The binder covered a surface of the bacterial RapZ C-terminal domain-containing protein where loops and helices present aromatic side chains alongside lysines and arginines. The starting design was an 86-residue minibinder that met this surface with its first and third helices. All structures were computer models, and effects on binding were predicted from them rather than measured.

Target sequence: MEIIKNGTGRLRVTLFSFGFKHGHPEADLVWDVRFLPNPYWVPALKEYSGLEQEVARYVLDNEAGQEFLRLVEPLVQFTLNHHHRAKREMIRLAIGCTGGRHRSVAVTEFLGRALARRDYCVEVFHRDIDKR

Starting binder sequence: DEEEEEDLEEEVDDFFMDLEHMQEVAERAARENGDNELAKKLLALIEIVRSRVKEYRRDGERDKAREVIEEFGPILVRLHERLLNQ

Predicted complex (target, then binder):
């Protein structure tokens, strides 16, 4: 049995969602997405999370959401690429909204999938998704 | 109760950001069509709701501020969506 060392030569990316009301995160980059539509005020969506497709559509399938994704995805890739070239081993990206259940979760899931397609070693989690 | 008070402040601030967005849309609609009654209705309700929440927060009436937000948030969003679909 071989002991497998941590991914040599790859930047490890931790990408996670949080709620500002539950405390600021420990992260290298923080993005506040509270300018996106808030599903909390839509009764059909309120009790779900940003993991549900209908919530994610409400948050992202609109003019502001689509423009944000178009701008942020290449910016994140640029940032990660240059940290990788500089031999950085790990970087933490946090996406925040007020409660950490809807908007930040939806954005985090989208970015996580985008980064996974680019061969980054990406860990995704949702810090406050089960908090009230 | 300091943690609960901080949660209210974040919730109110987030709600006020939602109000600002809806107000900007309604003001634009009213400028483009001075007879837009839905825009006028939304603007009037936003002002009433904002004022009431500010008063309850100022007076430390935490539960009442939340009640206003919870009652009117969905109503405001519904009016806003109707305005967008005109």
């Amino acid at each position: 049995m071989e002991i497998i060392k941590n991914g040599t030569g790859r930047l490890r990316v931790t990408l996670f969602s949080f709620g500002f009301k539950h405390g600021h995160p420990e992260a290298d980059l923080v993005w506040d997405v509270r300018f996106l539509p808030n599903p909390y005020w839509v009764p059909a969506l309120k009790e779900y999370s940003g993991l549900e497709q209908e919530v994610a559509r409400y948050v992202l399938d609109n003019e502001a959401g689509q423009e944000f994704l178009r701008l942020v995805e290449p910016l994140v890739q640029f940032t990660l690429n240059h940290h990788h070239r500089a031999k950085r081993e790990m970087i933490r990206l946090a996406i925040g909204c007020t409660g950490g259940r809807h908007r930040s979760v939806a954005v985090t899931e989208f970015l996580g999938r985008a980064l996974a397609r680019r061969d980054y070693c990406v860990e995704v989690f949702h810090r406050d998704i089960d908090k009230r | 109760d300091e943690e609960e008070e901080e949660d209210l402040e974040e919730e109110v601030d987030d709600f006020f950001m939602d109000l600002e967005h809806m107000q900007e849309v309604a003001e634009r609609a009213a400028r483009e069509n001075g007879d837009n009654e839905l825009a006028k209705k939304l603007l009037a309700l936003i002002e009433i709701v904002r004022s009431r929440v500010k008063e309850y927060r100022r007076d430390g009436e935490r539960d009442k501020a939340r009640e206003v937000i919870e009652e009117f948030g969905p109503i405001l969003v519904r009016l806003h969506e109707r305005l967008l679909n005109q």

## Mutant 1: I69F

The I69F variant, set against the starting design, was predicted to be a stronger binder. Binder residue 69, in helix 3, lay against target W41 before and after, and an aromatic ring may cover that indole better than isoleucine does. Binder E10 also gained contact with target F20. The edit was kept.

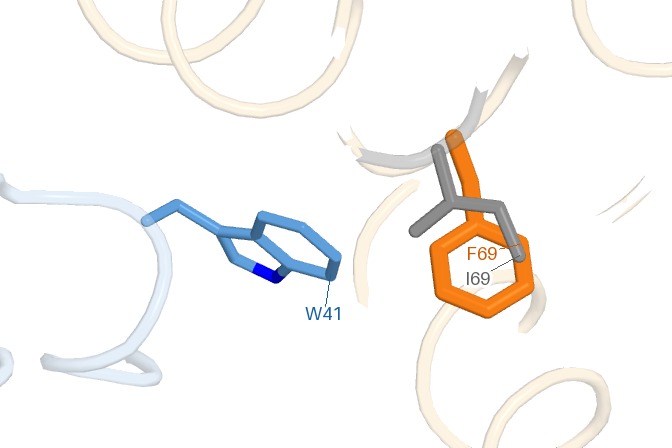
I69F beside target W41, with the old side chain gray, the new one orange and target residues blue. The close-ups each come from a single predicted structure, whose polar contacts are dashed; the discussion ignores those that don't recur across predictions.

## Mutant 2: F15E

In terms of predicted binding, F15E made the binder far inferior to the best design so far. Binder F15, in helix 1, had rested on target W41, and the mutant could not be placed reliably. A carboxylate is probably a poor substitute for a ring against tryptophan. F15 was retained.

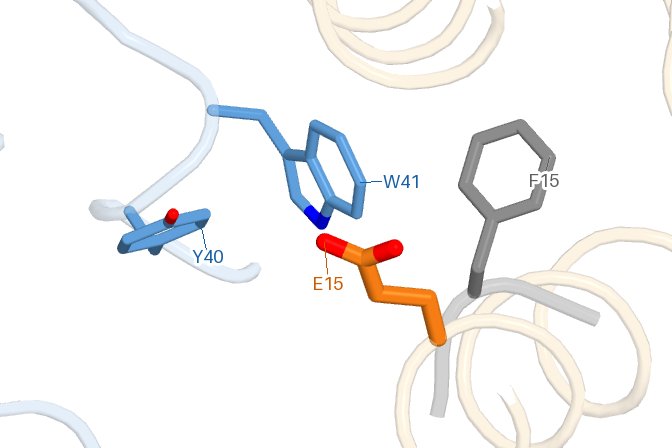
F15E with target Y40 and W41.

## Mutant 3: M17E

The M17E complex was expected to hold together much less tightly than that of the best design so far. The helix 1 methionine had leaned on target R34; with glutamate, no dependable binding mode emerged. Although glutamate can pair with arginine, nonpolar contact may have mattered more here. The edit was dropped.

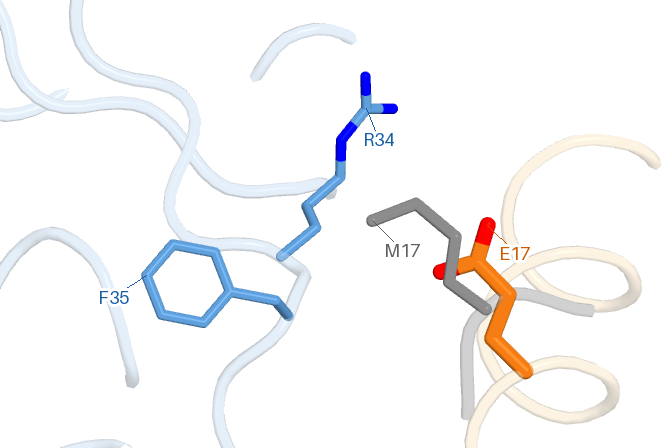
M17E with target R34 and F35.

## Mutant 4: P74M

The P74M variant was modelled as a far weaker binder than the best design so far and was discarded. The helix 3 proline had only grazed target W41, and the mutant's placement was uncertain. So light a contact does not explain the loss, though methionine may have lacked room.

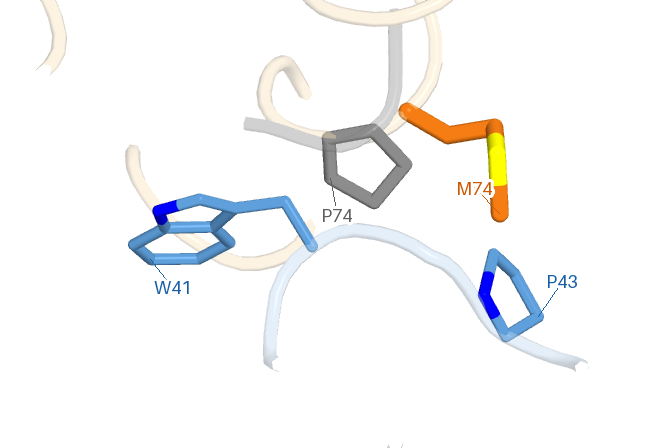
P74M superposed on the earlier pose, with target W41 and P43.

## Mutant 5: R28H

For computed binding, R28H left the binder about on par with the best design so far. The helix 1 arginine had just brushed target E63, and histidine made no lasting contact, suggesting a peripheral position. R28 stayed.

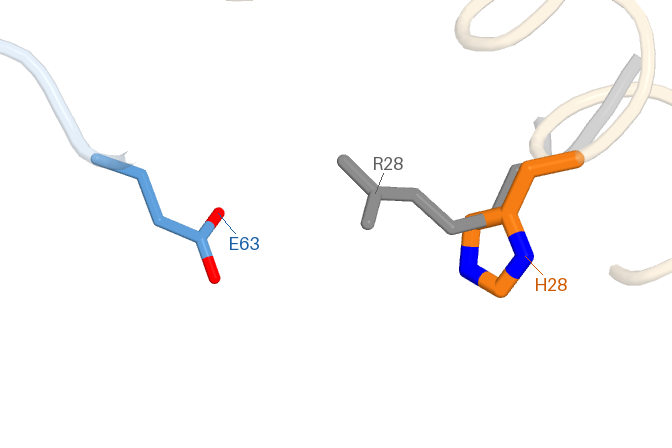
R28H with target E63.

## Mutant 6: D7E

The D7E variant was predicted to bind more tightly than the best design so far. In helix 1, aspartate had scarcely reached target K21, whereas glutamate settled against it. The extra methylene probably supplied the reach, and no new salt bridge appeared. The edit was carried forward.

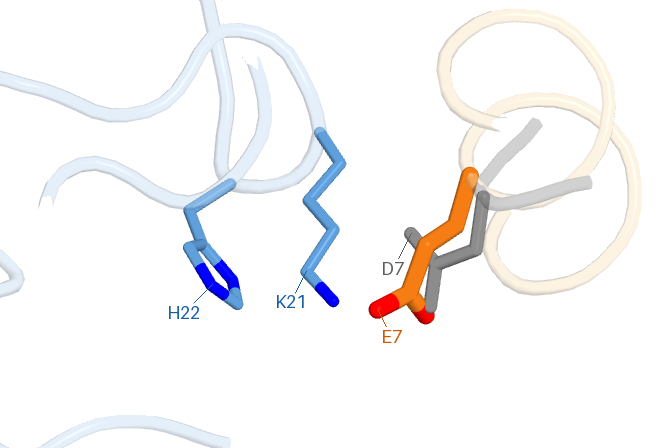
D7E with target K21 and H22.

## Mutant 7: D18E/V77L

The D18E/V77L variant, set against the best design so far, was a much weaker binder in the prediction. Binder D18 in helix 1 had hydrogen-bonded to target N38 and W41, while binder V77 in helix 3 had touched that same tryptophan. The mutant had no reliable placement. Either longer side chain could have disturbed the fit, and neither was kept.

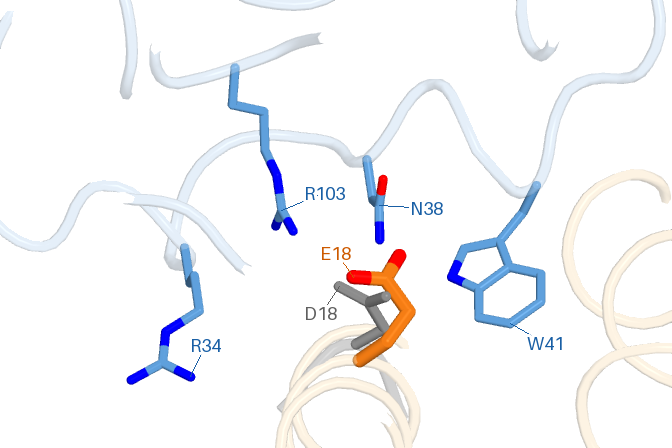
D18E superposed on the earlier pose, with target R34, N38, W41 and R103.

## Mutant 8: E7H/V77L

In modelled binding, E7H/V77L made the binder far inferior to the best design so far and was dropped. Binder E7 and V77 had contacted target K21 and W41, respectively, but the new interface could not be defined. The recurrence of V77L cast suspicion on leucine, although it was never tested alone.

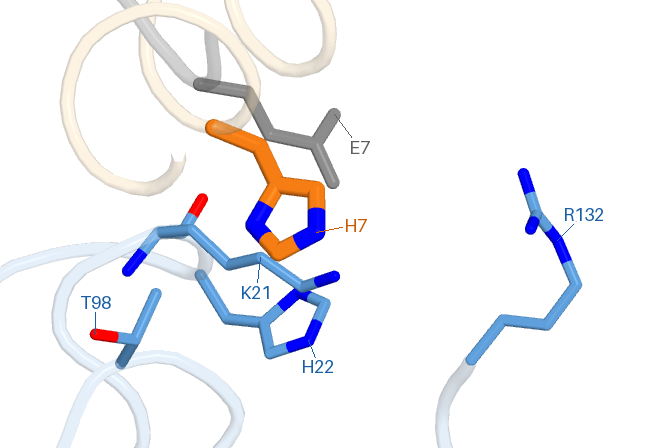
E7H superposed on the earlier pose, with target K21, H22, T98 and R132.

## Mutant 9: F15L

The F15L complex was computed to be much looser than that of the best design so far. Without the binder's phenylalanine at this position against target W41, no convincing arrangement was found. Leucine is also nonpolar, so hydrophobicity alone seemed insufficient. F15 remained.

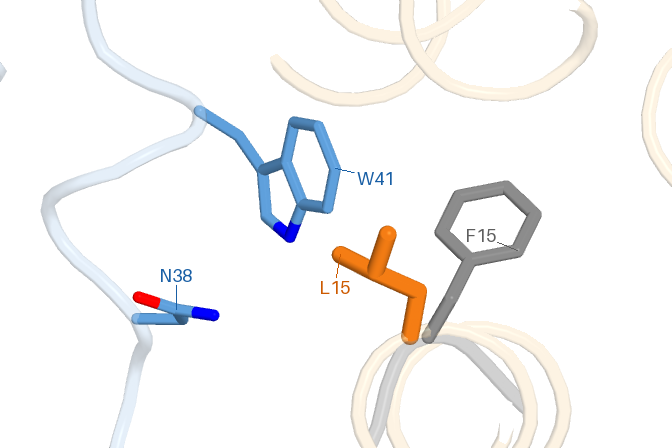
F15L superposed on the earlier pose, with target N38 and W41.

## Mutant 10: E11V

The E11V variant was predicted to be a far weaker binder than the best design so far. Binder E11, in helix 1, had lain along target K21 and formed a salt bridge with it. Valine offers neither that charge nor that reach, which may explain why the mutant could not be positioned with confidence. The edit was rejected.

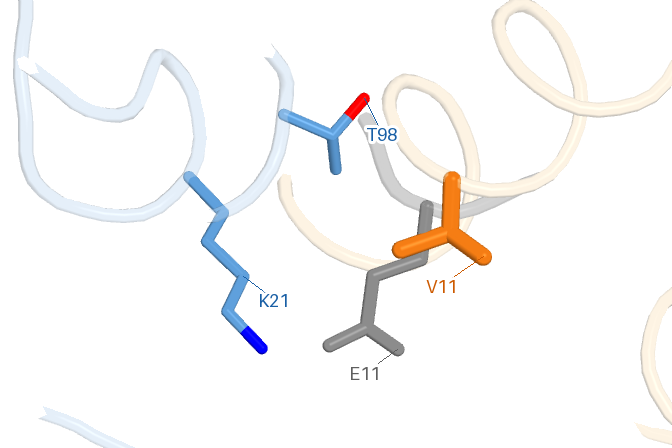
E11V with target K21 and T98.

## Mutant 11: E11L/F15Y

In expected binding, E11L/F15Y left the binder far below the best design so far, with no well-defined pose. Leucine could not preserve the salt bridge to target K21, and tyrosine added a hydroxyl to the ring that had met target W41. The effects could not be separated, and both edits were dropped.

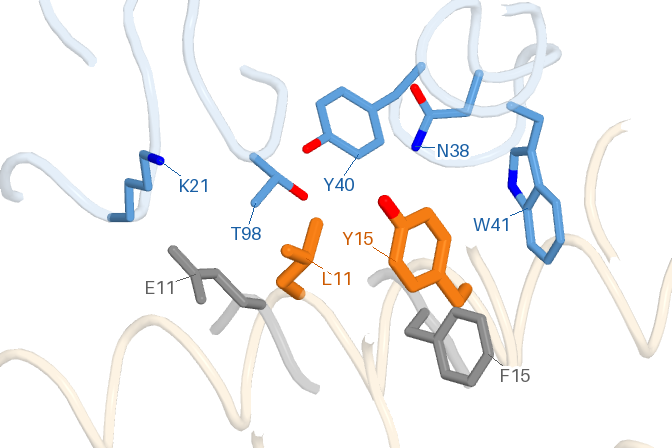
E11L/F15Y with target K21, N38, Y40, W41 and T98.

## Mutant 12: E7K/E81V

The E7K/E81V variant was modelled to bind much less tightly than the best design so far and was set aside. Binder E7 had rested against target K21, and binder E81, in helix 3, had hydrogen-bonded to target Y58. Valine's side chain cannot make that bond, but with paired edits and no trustworthy structure, the cause remained open.

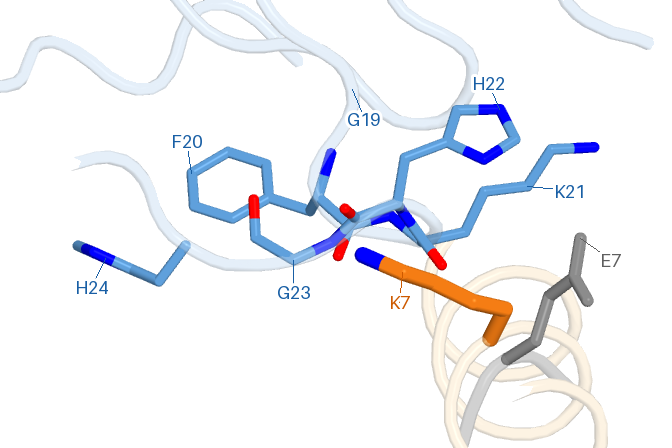
E7K superposed on the earlier pose, with target residues G19 through H24.

## Mutant 13: E10V

The E10V variant, set against the best design so far, was a stronger predicted binder and was adopted. In helix 1, valine preserved the contacts with target F20 and K21 but gave up the salt bridge to target R34. Binder D14 paired with that arginine instead, losing its hydrogen bond to target N38 and its salt bridge to target R103. A compact nonpolar group may suit the neighbouring phenyl ring better than a carboxylate.

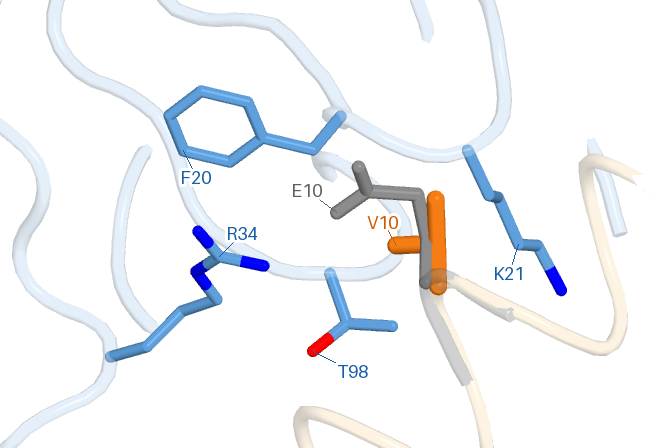
E10V with target F20, K21, R34 and T98.

## Mutant 14: E7K/H21M

In terms of predicted binding, E7K/H21M made the binder superior to the best design so far. Binder K7 maintained contact with target K21 and also reached target H22. Further along helix 1, binder M21 lay on target F35 as histidine had, perhaps offering a more pliable, nonpolar surface. Both edits were kept, though neither could be credited alone. The tolerance of lysine here pointed to E81V as the likelier liability in mutant 12.

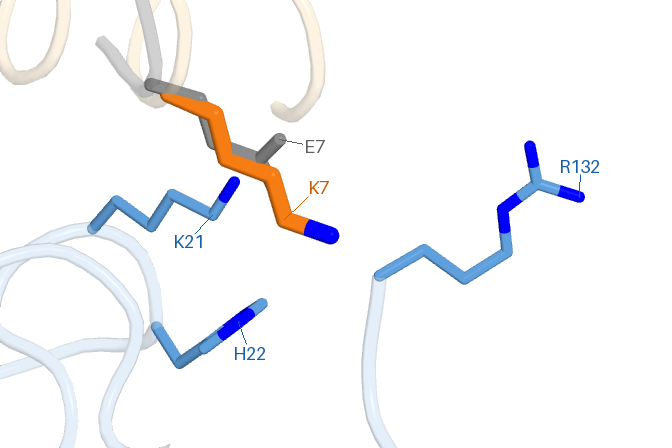
E7K with target K21, H22 and R132.

## Mutant 15: V10M

The V10M complex was expected to be less tight than that of the best design so far. Methionine, like valine, touched target F20 and K21, while binder D14 regained its hydrogen bond to target N38 but stopped packing against target R34. The longer side chain may have crowded this corner. V10 was retained.

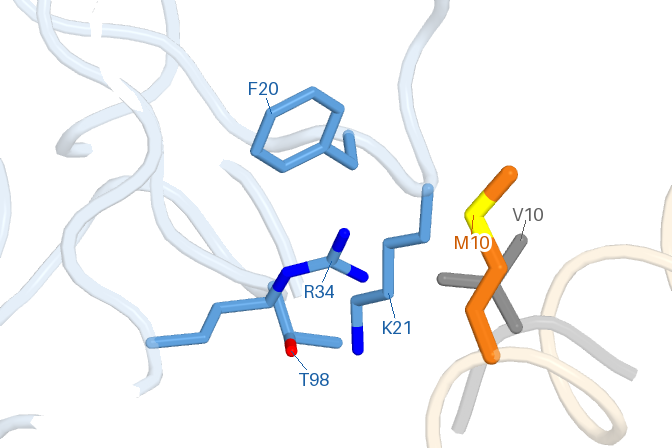
V10M with target F20, K21, R34 and T98.

## Mutant 16: F15L/R66H

The F15L/R66H variant was computed to be a far weaker binder than the best design so far. Binder L15 touched target Y40 as well as W41, and binder H66 in helix 3 grazed that tyrosine, where arginine had made no stable contact. Target W41 gained packing from binder D18 and M22 but lost it from binder P74, and the hydrogen bond from binder E81 to target Y58 disappeared. The interface appeared to have shifted around the tryptophan. Neither edit was kept.

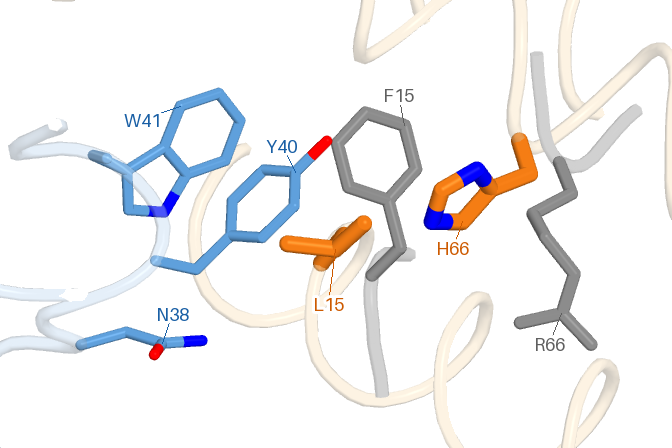
F15L/R66H with target N38, Y40 and W41.

## Mutant 17: F15L

In predicted binding, F15L alone made the binder far inferior to the best design so far and was discarded. Leucine again contacted target Y40 and W41, and the tryptophan gained packing from binder D18 and L76 while losing binder P74. R66H was therefore not needed for a large loss, and the added contacts apparently could not replace the flat phenyl ring.

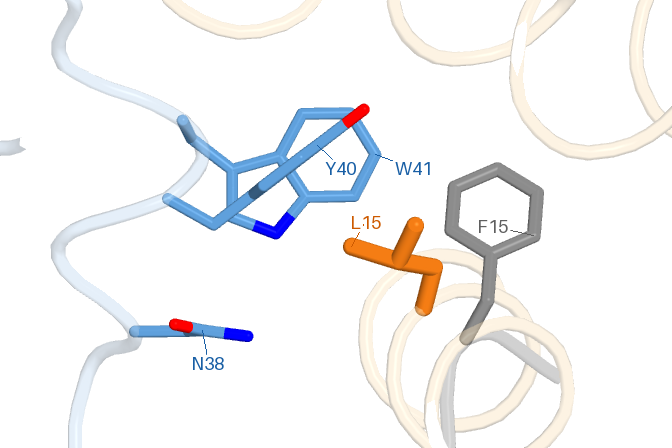
F15L with target N38, Y40 and W41.

## Final design and target preferences

The best design overall was mutant 14, which carried D7K/E10V/H21M/I69F relative to the start. Its interface was modelled with confidence, and it was predicted to bind far better than the starting design.

Final binder sequence: DEEEEEKLEVEVDDFFMDLEMMQEVAERAARENGDNELAKKLLALIEIVRSRVKEYRRDGERDKAREVFEEFGPILVRLHERLLNQ

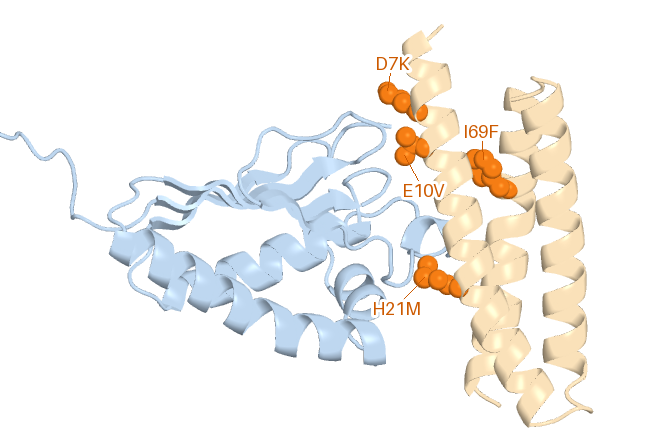
The final complex, with the target pale blue, the binder pale orange and side chains that differ from the start as orange spheres.

The predictions favoured a close fit around target W41, provided by binder phenylalanines at 15 and 69, the compact P74 and V77, and a hydrogen bond from D18. At the target loop spanning F20 to H22, they favoured a long, flexible side chain at binder position 7, a small nonpolar one at 10 and glutamate at 11. Methionine suited binder position 17 and was accommodated at 21, against target F35. Acidic binder residues completed the interface: D14 engaged target R34 and T98, E70 engaged target Y40 and K46, and E81 engaged target Y58, although none of these acids was edited alone.

The predictions argued against leucine or glutamate at binder position 15, glutamate at 17, methionine at 10 or 74, and removal of the acid at 11. On the weaker evidence of paired edits, they also disfavoured D18E, V77L and E81V.